# Side-chain replacements in a nanobody directed at an MgtE intracellular domain protein

The target is a magnesium transporter MgtE intracellular domain-containing protein from the Terrabacteria group.

Target sequence: MKYTDLLPFLDREELNKVVQEVMNGELKNVKLDALFPFLDRTTLNELVQHFIEKKDAKMLQRMLPFISRKSVELIYQSAEKGEIPNFEVEQCIPFLGSDQIKQIFRDLIQKESSETESDEDDQEDEEENE

Starting nanobody, numbered sequentially rather than by an antibody scheme: EVQLVESGGGVVQPGGSLRLSCAASGFTVRYGVLYWYRQAAGIERELIASIWGEGYTSYVDSVKGRFTISRDNSENTMYLQMNSLRAEDTGLYYCAAHIRDRWGDLYDYWGQGTLVTVSS

Backbone model:
């Protein structure tokens, strides 16, 4: 019997304890991806913050289908700022809402429009505007 | 809207086999936790099999080795293959799911059930 076989029988409080022990470093080598579909929103939000702080791009990518649109946006923003090395921001797109996609589209168009209107070679435009 | 529709129940003799289906709509089965429950007359509904994630499964001891849960992500459908059926397997079989909304909150959804009768 593998411990993952027991997940459907555990209540939320037991799952929360396991997650806290993983985040505190008290448990190692736990298959967290097996837990994601059972975890409540609050626990998943804590895990997102935890893995952003740890810069764990692979775990954040695995979390995307199981977290809120607000949390996906947080990951996108953190990765866009370079705070999560090796995270590909495009991975967030399928999990964002239409308003969030519209905002990203507008930001990209504005950035490209500013760069096209600027006659500066290889200069960064982000210091002045987005 | 989320819907779960069971099919495949029927009457079978002891030792026989049935395959139940649960067609899902309104969500992607790959990202849900999917369940089969059964309810015998006069007894509370019991969880018998689960499938989730990258293919994790779980079974209660009474069905291990006889029942196999599976899903087909392209058909958005879950299955329960029931072999070596016994009289005590008689009951209503429900599919169920835990599904997340866009705010991350979990909700439970249930099918209407399909009847399995094992009798000689």
């Amino acid at each position: 019997m593998k411990y993952t076989d027991l997940l459907p029988f555990l209540d939320r409080e037991e799952l929360n304890k396991v997650v806290q022990e993983v985040m505190n470093g008290e448990l190692k080598n736990v298959k967290l991806d097996a837990l994601f579909p059972f975890l409540d929103r609050t626990t998943l939000n804590e895990l997102v913050q935890h893995f952003i702080e740890k810069k764990d791009a692979k775990m954040l990518q695995r979390m995307l289908p199981f977290i809120s649109r607000k949390s996906v946006e947080l990951i996108y923003q953190s990765a866009e700022k370079g705070e999560i090395p090796n995270f590909e921001v495009e991975q967030c797109i399928p999990f964002l809402g239409s308003d969030q996609i519209k905002q990203i589209f507008r930001d990209l168009i504005q950035k490209e429009s500013s760069e096209t209107e600027s006659d500066e070679d290889d200069q960064e435009d982000e210091e002045e505007n987005e | 809207e989320v819907q779960l529709v069971e099919s495949g129940g029927g009457v079978v003799q002891p030792g026989g086999s049935l395959r139940l289906s649960c067609a899902a709509s309104g969500f992607t089965v790959r990202y849900g936790v999917l369940y089969w429950y059964r309810q015998a007359a006069g007894i509370e509904r019991e969880l018998i099999a689960s499938i989730w994630g990258e293919g994790y499964t779980s079974y209660v001891d009474s069905v291990k080795g006889r029942f196999t849960i599976s899903r087909d992500n392209s058909e958005n459908t879950m299955y329960l293959q029931m072999n070596s059926l016994r009289a005590e397997d008689t009951g209503l079989y429900y599919c169920a799911a835990h599904i997340r909304d866009r705010w991350g909150d979990l909700y439970d959804y249930w099918g209407q059930g399909t009847l399995v009768t094992v009798s000689s």

All structures and binding effects here are computed predictions, and experiments might show otherwise.

## 1. Leu106 to Val

Leu106, in the binder's CDR3, lightly brushes target Pro37, Phe38 and Leu39. The Val mutant ranks lower, so the starting sequence remains the working design. No reliable binding pose emerges, but the shorter, β-branched side chain may fit this nonpolar patch less well.

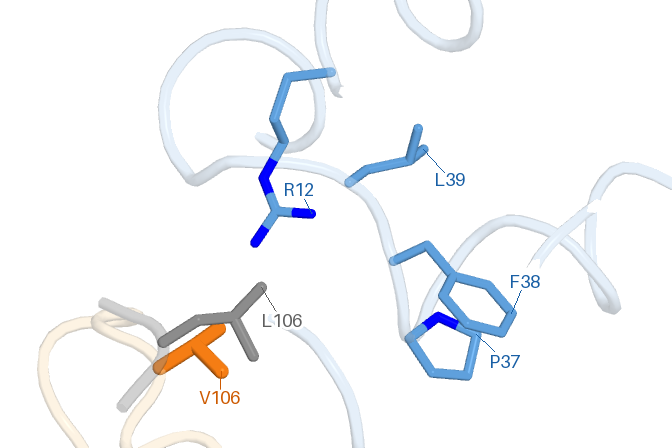
Binder Leu106 to Val, with the old side chain in gray, the new one in orange, and target Arg12, Pro37, Phe38 and Leu39 in blue. Dashes in these pictures mark polar contacts in a single prediction; a bond that most other predictions lack is treated as absent in the text.

## 2. Gly104 to Leu

Gly104 in CDR3 makes only marginal contact with target Arg41 and Ser68. Leucine here is expected to reduce affinity sharply and is not kept. The mutant cannot be placed on the target with confidence. The loop may lack room for a side chain, or need a backbone shape that glycine adopts most easily.

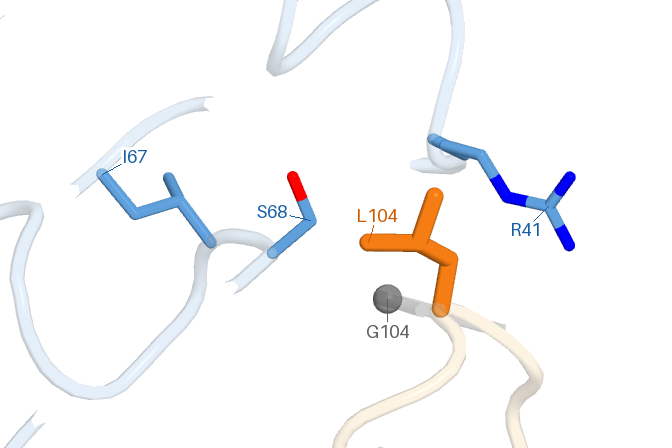
Binder Gly104 to Leu, beside target Arg41, Ile67 and Ser68.

## 3. Ser58 to Thr

Framework residue Ser58 hydrogen-bonds to the backbone of target Asp5 and rests against Asp5 and Pro8. The Thr mutant underperforms in silico and is set aside. Its contacts are uncertain, but since threonine retains a hydroxyl, the added methyl group is the likely problem in a close-fitting site.

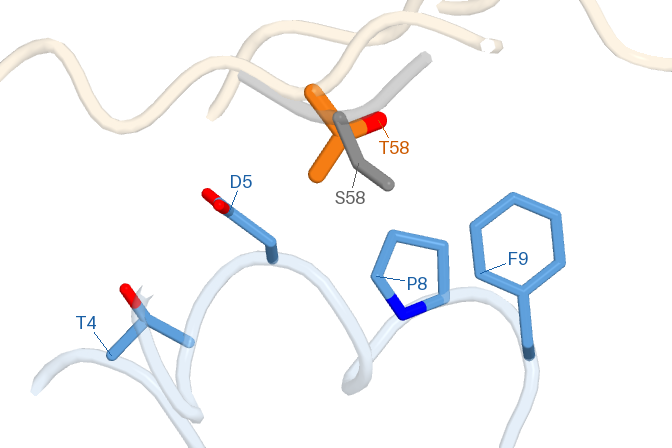
Binder Ser58 to Thr, with target Thr4, Asp5, Pro8 and Phe9.

## 4. Arg100 to Ile

Arg100 in CDR3 hydrogen-bonds to the target backbone at Phe36, Pro37, Leu39 and Phe66, and also lies against Phe66. Isoleucine is predicted to destabilize the complex, so arginine stays. There is no dependable pose to inspect, but a hydrocarbon side chain cannot donate hydrogen bonds to backbone carbonyls, which probably accounts for the loss.

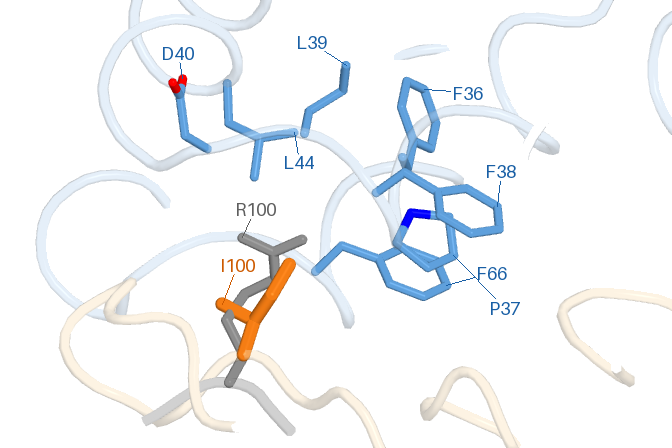
Binder Arg100 to Ile, among target Phe36, Pro37, Leu39 and Phe66.

## 5. Ser58 to Trp

This replacement puts an indole ring where the binder's serine meets target Asp5 and Pro8. The mutant ranks far lower than the working design and is dropped. Its placement is unresolved, though so large a group plausibly holds the framework away from the target helix.

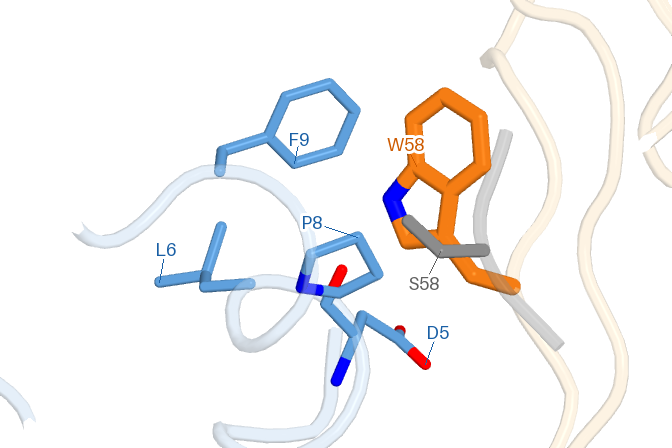
Binder Ser58 to Trp, with target Asp5, Leu6, Pro8 and Phe9.

## 6. Arg100 to Leu

Leucine replaces the CDR3 arginine that bonds to the backbone of target Phe36, Pro37, Leu39 and Phe66. It underperforms severely in silico, and Arg100 is retained. As with isoleucine, no convincing pose results. Although these target residues are hydrophobic, the site appears to need a long hydrogen-bond donor that reaches their backbone.

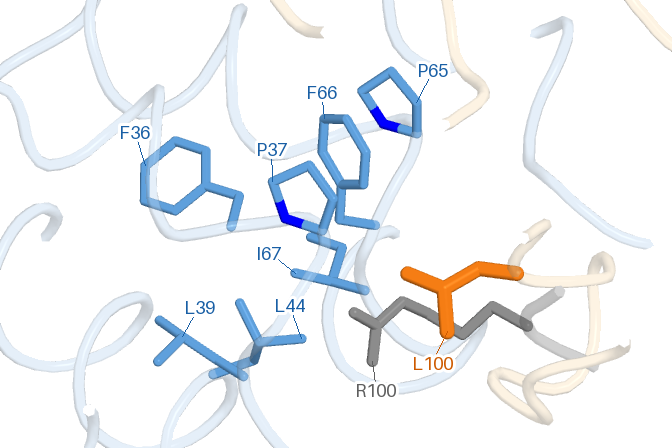
Binder Arg100 to Leu, among target Phe36, Pro37, Leu39 and Phe66.

## 7. Tyr56 to Glu

Tyr56 in CDR2 sits against target Thr4 and Ala34 and hydrogen-bonds to Asp33. The replacement is expected to reduce affinity and is not adopted. The bound arrangement is unclear, but glutamate gives up the aromatic surface and would probably bring a negative charge close to target Asp33.

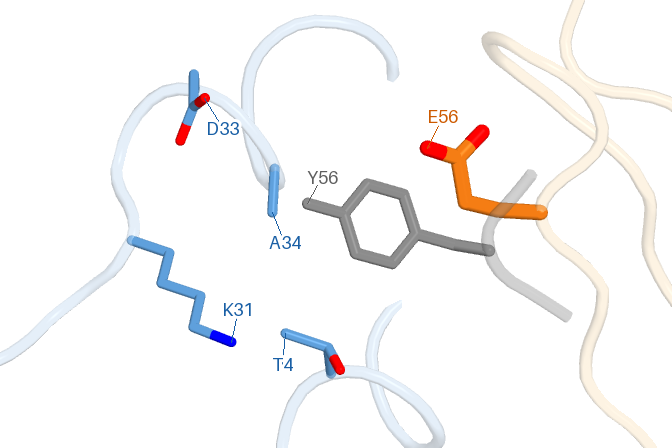
Binder Tyr56 to Glu, near target Thr4, Lys31, Asp33 and Ala34.

## 8. Arg102 to Asp

Arg102 in CDR3 lies against target Arg69 and shares a backbone-to-backbone hydrogen bond with it, placing like charges close together. The Asp mutant outperforms in silico and becomes the working design. Asp102 preserves the hydrogen bond and the packing while forming a salt bridge with Arg69. Turning repulsion into attraction is the likely source of the gain.

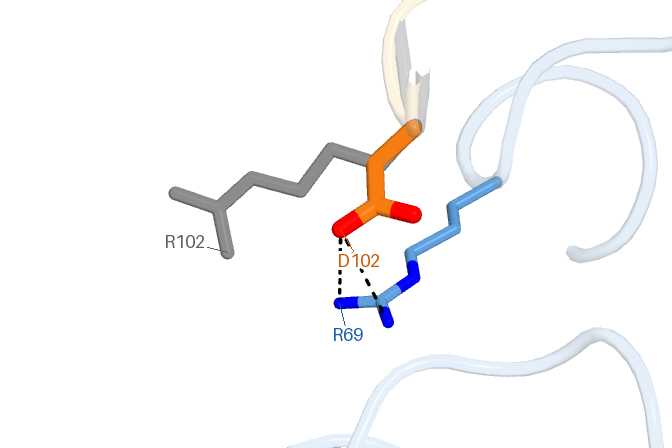
Binder Arg102 to Asp, next to target Arg69.

## 9. Ser58 to Ala

Binder Ser58 contacts target Asp5 and Pro8, with a hydrogen bond to the Asp5 backbone. Alanine leaves the ranking essentially unchanged, and the working design keeps serine. Ala58 loses the hydrogen bond but still fits against both residues, suggesting that small size matters more here than the hydroxyl.

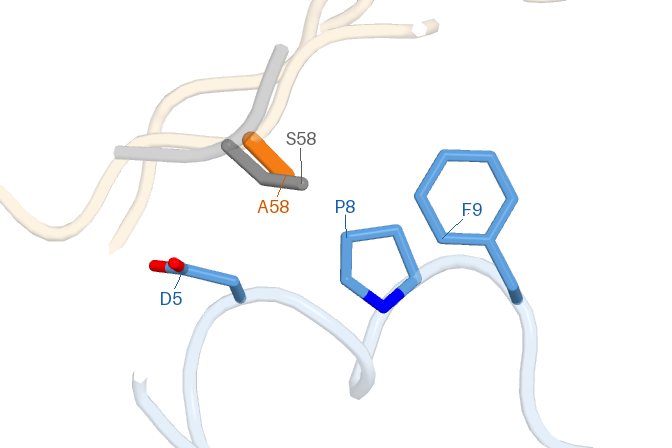
Binder Ser58 to Ala, with target Asp5, Pro8 and Phe9.

## 10. Gly104 to Val

Valine takes the place of the CDR3 glycine that grazes target Arg41 and Ser68. It is predicted to destabilize the complex greatly and is rejected. No trustworthy pose is obtained. Together with the leucine result, this points to tight space or a backbone conformation that suits glycine.

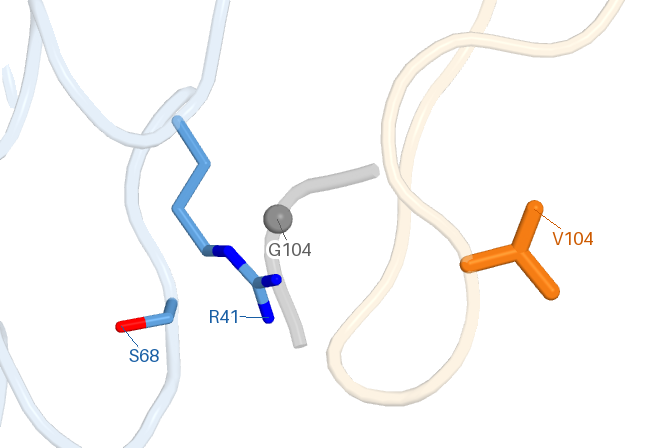
Binder Gly104 to Val, laid onto the earlier design's pose beside target Arg41 and Ser68.

## 11. Asp102 to Trp

Binder Asp102 engages target Arg69 through a salt bridge, packing and a main-chain hydrogen bond. With tryptophan the design ranks lower, so aspartate stays. Trp102 maintains the packing and the hydrogen bond but has no charge to pair with Arg69. An aromatic surface apparently cannot make up for the salt bridge.

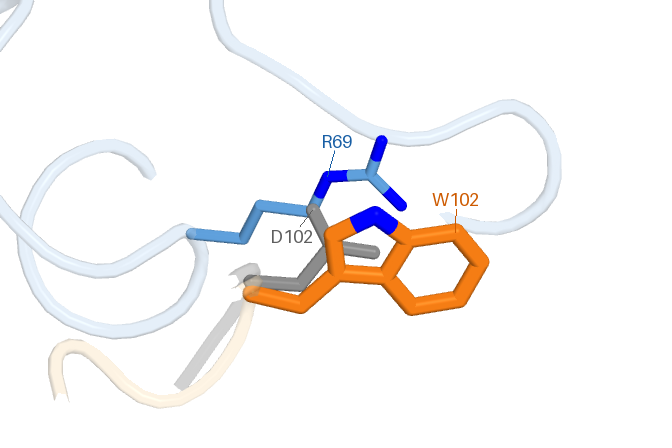
Binder Asp102 to Trp, next to target Arg69.

## 12. His98 to Glu

His98 in CDR3 has no persistent contact with the target. Glutamate is expected to enhance affinity, and it joins Asp102 in the working design. Glu98 forms a salt bridge with target Arg12, so the benefit probably comes from pairing a previously unengaged position with a nearby positive charge.

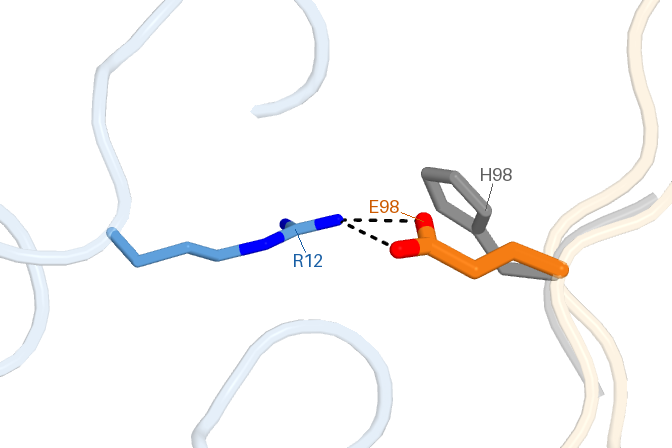
Binder His98 to Glu, near target Arg12.

## 13. Tyr35 to Trp

Tyr35 in CDR1 is in slight contact with target Pro8 and Phe38. The Trp mutant underperforms in silico and is not carried forward. Trp35 settles against Pro8, while binder Tyr56 loses its packing with target Asp33 and binder Glu54 no longer sits near that like charge. The larger ring may shift CDR2, at a cost that outweighs both the new contact and the eased repulsion.

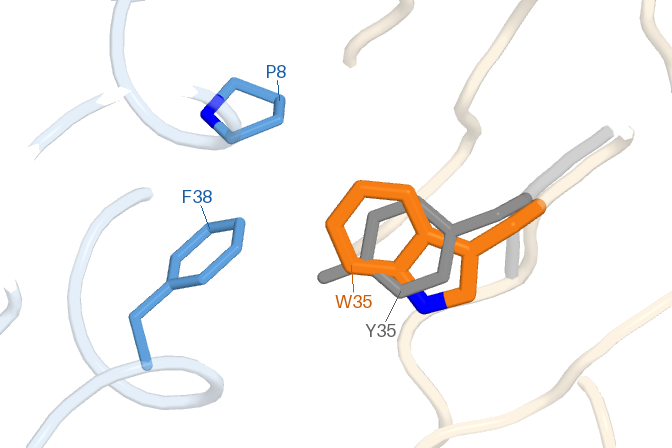
Binder Tyr35 to Trp, with target Pro8 and Phe38.

## 14. Ser58 to Ala with Glu98 present

In the working design, which now carries Glu98, Ser58 still bonds to the backbone of target Asp5 and contacts Asp5 and Pro8. Here alanine is predicted to stabilize the complex, and it is adopted. Ala58 keeps the packing without the hydrogen bond, and binder Tyr35 gains a hydrogen bond to target Arg12. Because the same replacement is neutral alongside His98, its value seems to depend on context, perhaps through a small adjustment that lets Tyr35 join Glu98 at Arg12.

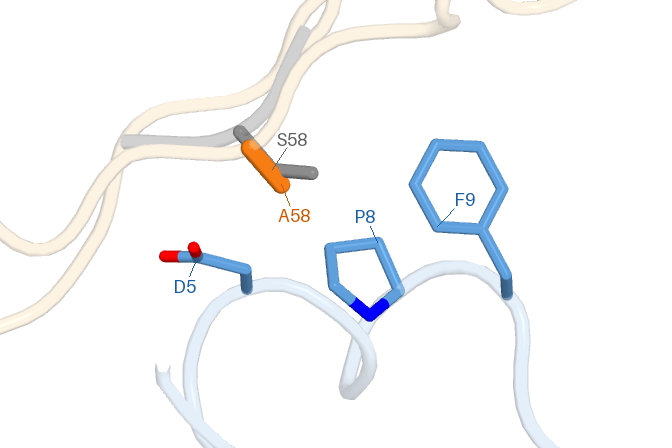
Binder Ser58 to Ala, beside target Asp5, Pro8 and Phe9.

## 15. Glu98 to Gln

Binder Glu98 forms a salt bridge with target Arg12, and glutamine is its uncharged counterpart. The mutant ranks lower, leaving Glu98 in place. Gln98 only skims target Arg12, Pro37 and Phe38, and the hydrogen bond from binder Tyr35 to Arg12 disappears. A new bond between the backbone of binder Trp103 and target Arg41 evidently does not compensate. Since the two side chains are similar in shape, charge is probably what counts at position 98.

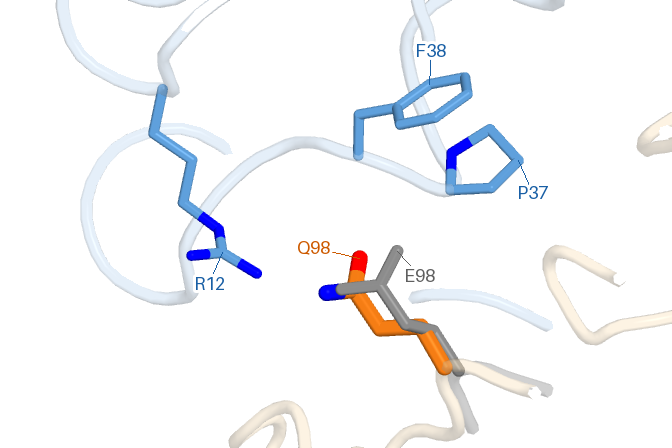
Binder Glu98 to Gln, with target Arg12, Pro37 and Phe38.

## 16. Trp103 to Gln

Trp103 in CDR3 makes glancing contact with target Arg41 and Ser68. The mutant performs about equally in silico, and the working design is unchanged. Gln103 meets the same residues just as lightly, which suggests that the indole ring contributes little to the interface.

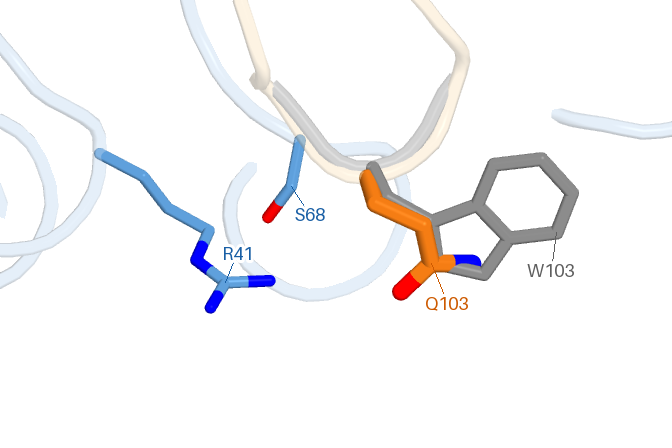
Binder Trp103 to Gln, near target Arg41 and Ser68.

## 17. Leu106 to Phe

Binder Leu106 now lies at the edge of contact with target Arg12, Pro37, Phe38 and Leu39. Phenylalanine is expected to reduce affinity substantially, so leucine is kept. Phe106 sits more fully against Pro37, Phe38 and Leu39, and the backbone of binder Trp103 gains a hydrogen bond to target Arg41. These added contacts do not explain the result.

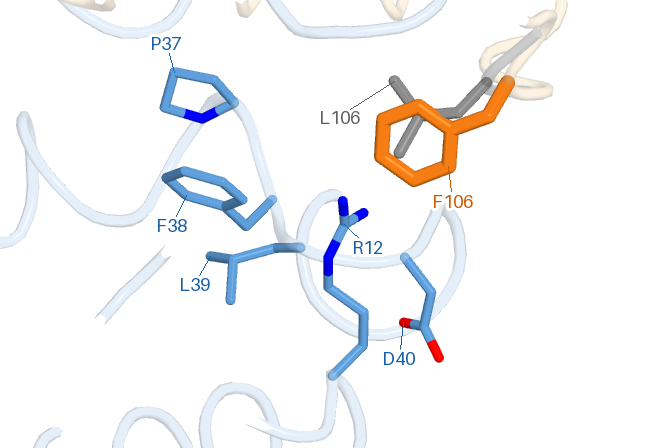
Binder Leu106 to Phe, with target Arg12, Pro37, Phe38 and Leu39.

## The resulting design and what the target favors

The best design of the series combines Ser58 to Ala, His98 to Glu and Arg102 to Asp. It ranks far higher than the start, and its interface is predicted with confidence.

Final sequence: EVQLVESGGGVVQPGGSLRLSCAASGFTVRYGVLYWYRQAAGIERELIASIWGEGYTAYVDSVKGRFTISRDNSENTMYLQMNSLRAEDTGLYYCAAEIRDDWGDLYDYWGQGTLVTVSS

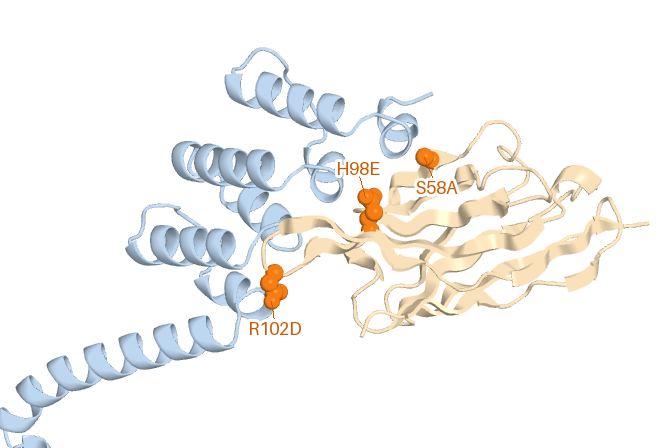
The whole final complex, with the target in pale blue, the binder in pale orange and the side chains that differ from the start as orange spheres.

The predictions favor a binder that covers the target's prolines and phenylalanines with aromatic and compact side chains. Binder Trp52 lies against target Thr4, Leu7, Pro8, Pro37 and Phe38 and bonds to the Ala34 backbone. Binder Tyr31 covers target Pro65, Phe66 and Phe95, while binder Val33 meets Pro37 and Phe38, Leu47 meets Phe9, and Ser50 meets Pro8. These positions are not varied, so their roles rest on modelled contacts alone.

Around this surface, the predictions favor acidic side chains opposite the target's arginines: Glu98 for Arg12, Asp102 for Arg69, and the unvaried Asp105 for Arg41. They also favor Arg100 for its hydrogen bonds to the target backbone, Tyr56 beside target Asp33, and Tyr35 within reach of target Arg12. Binder position 58 does best when small, with alanine preferred once Glu98 is present, and position 103 accepts either tryptophan or glutamine.

The binder changes predicted to be harmful are branching or bulk at 58 and 104, aliphatic residues at 100, loss of the negative charge at 98 or 102, glutamate at 56 and tryptophan at 35. At 106, leucine ranks above both the smaller valine and the larger phenylalanine. As Gly104 and Leu106 illustrate, a residue with little modelled contact is not necessarily free to change.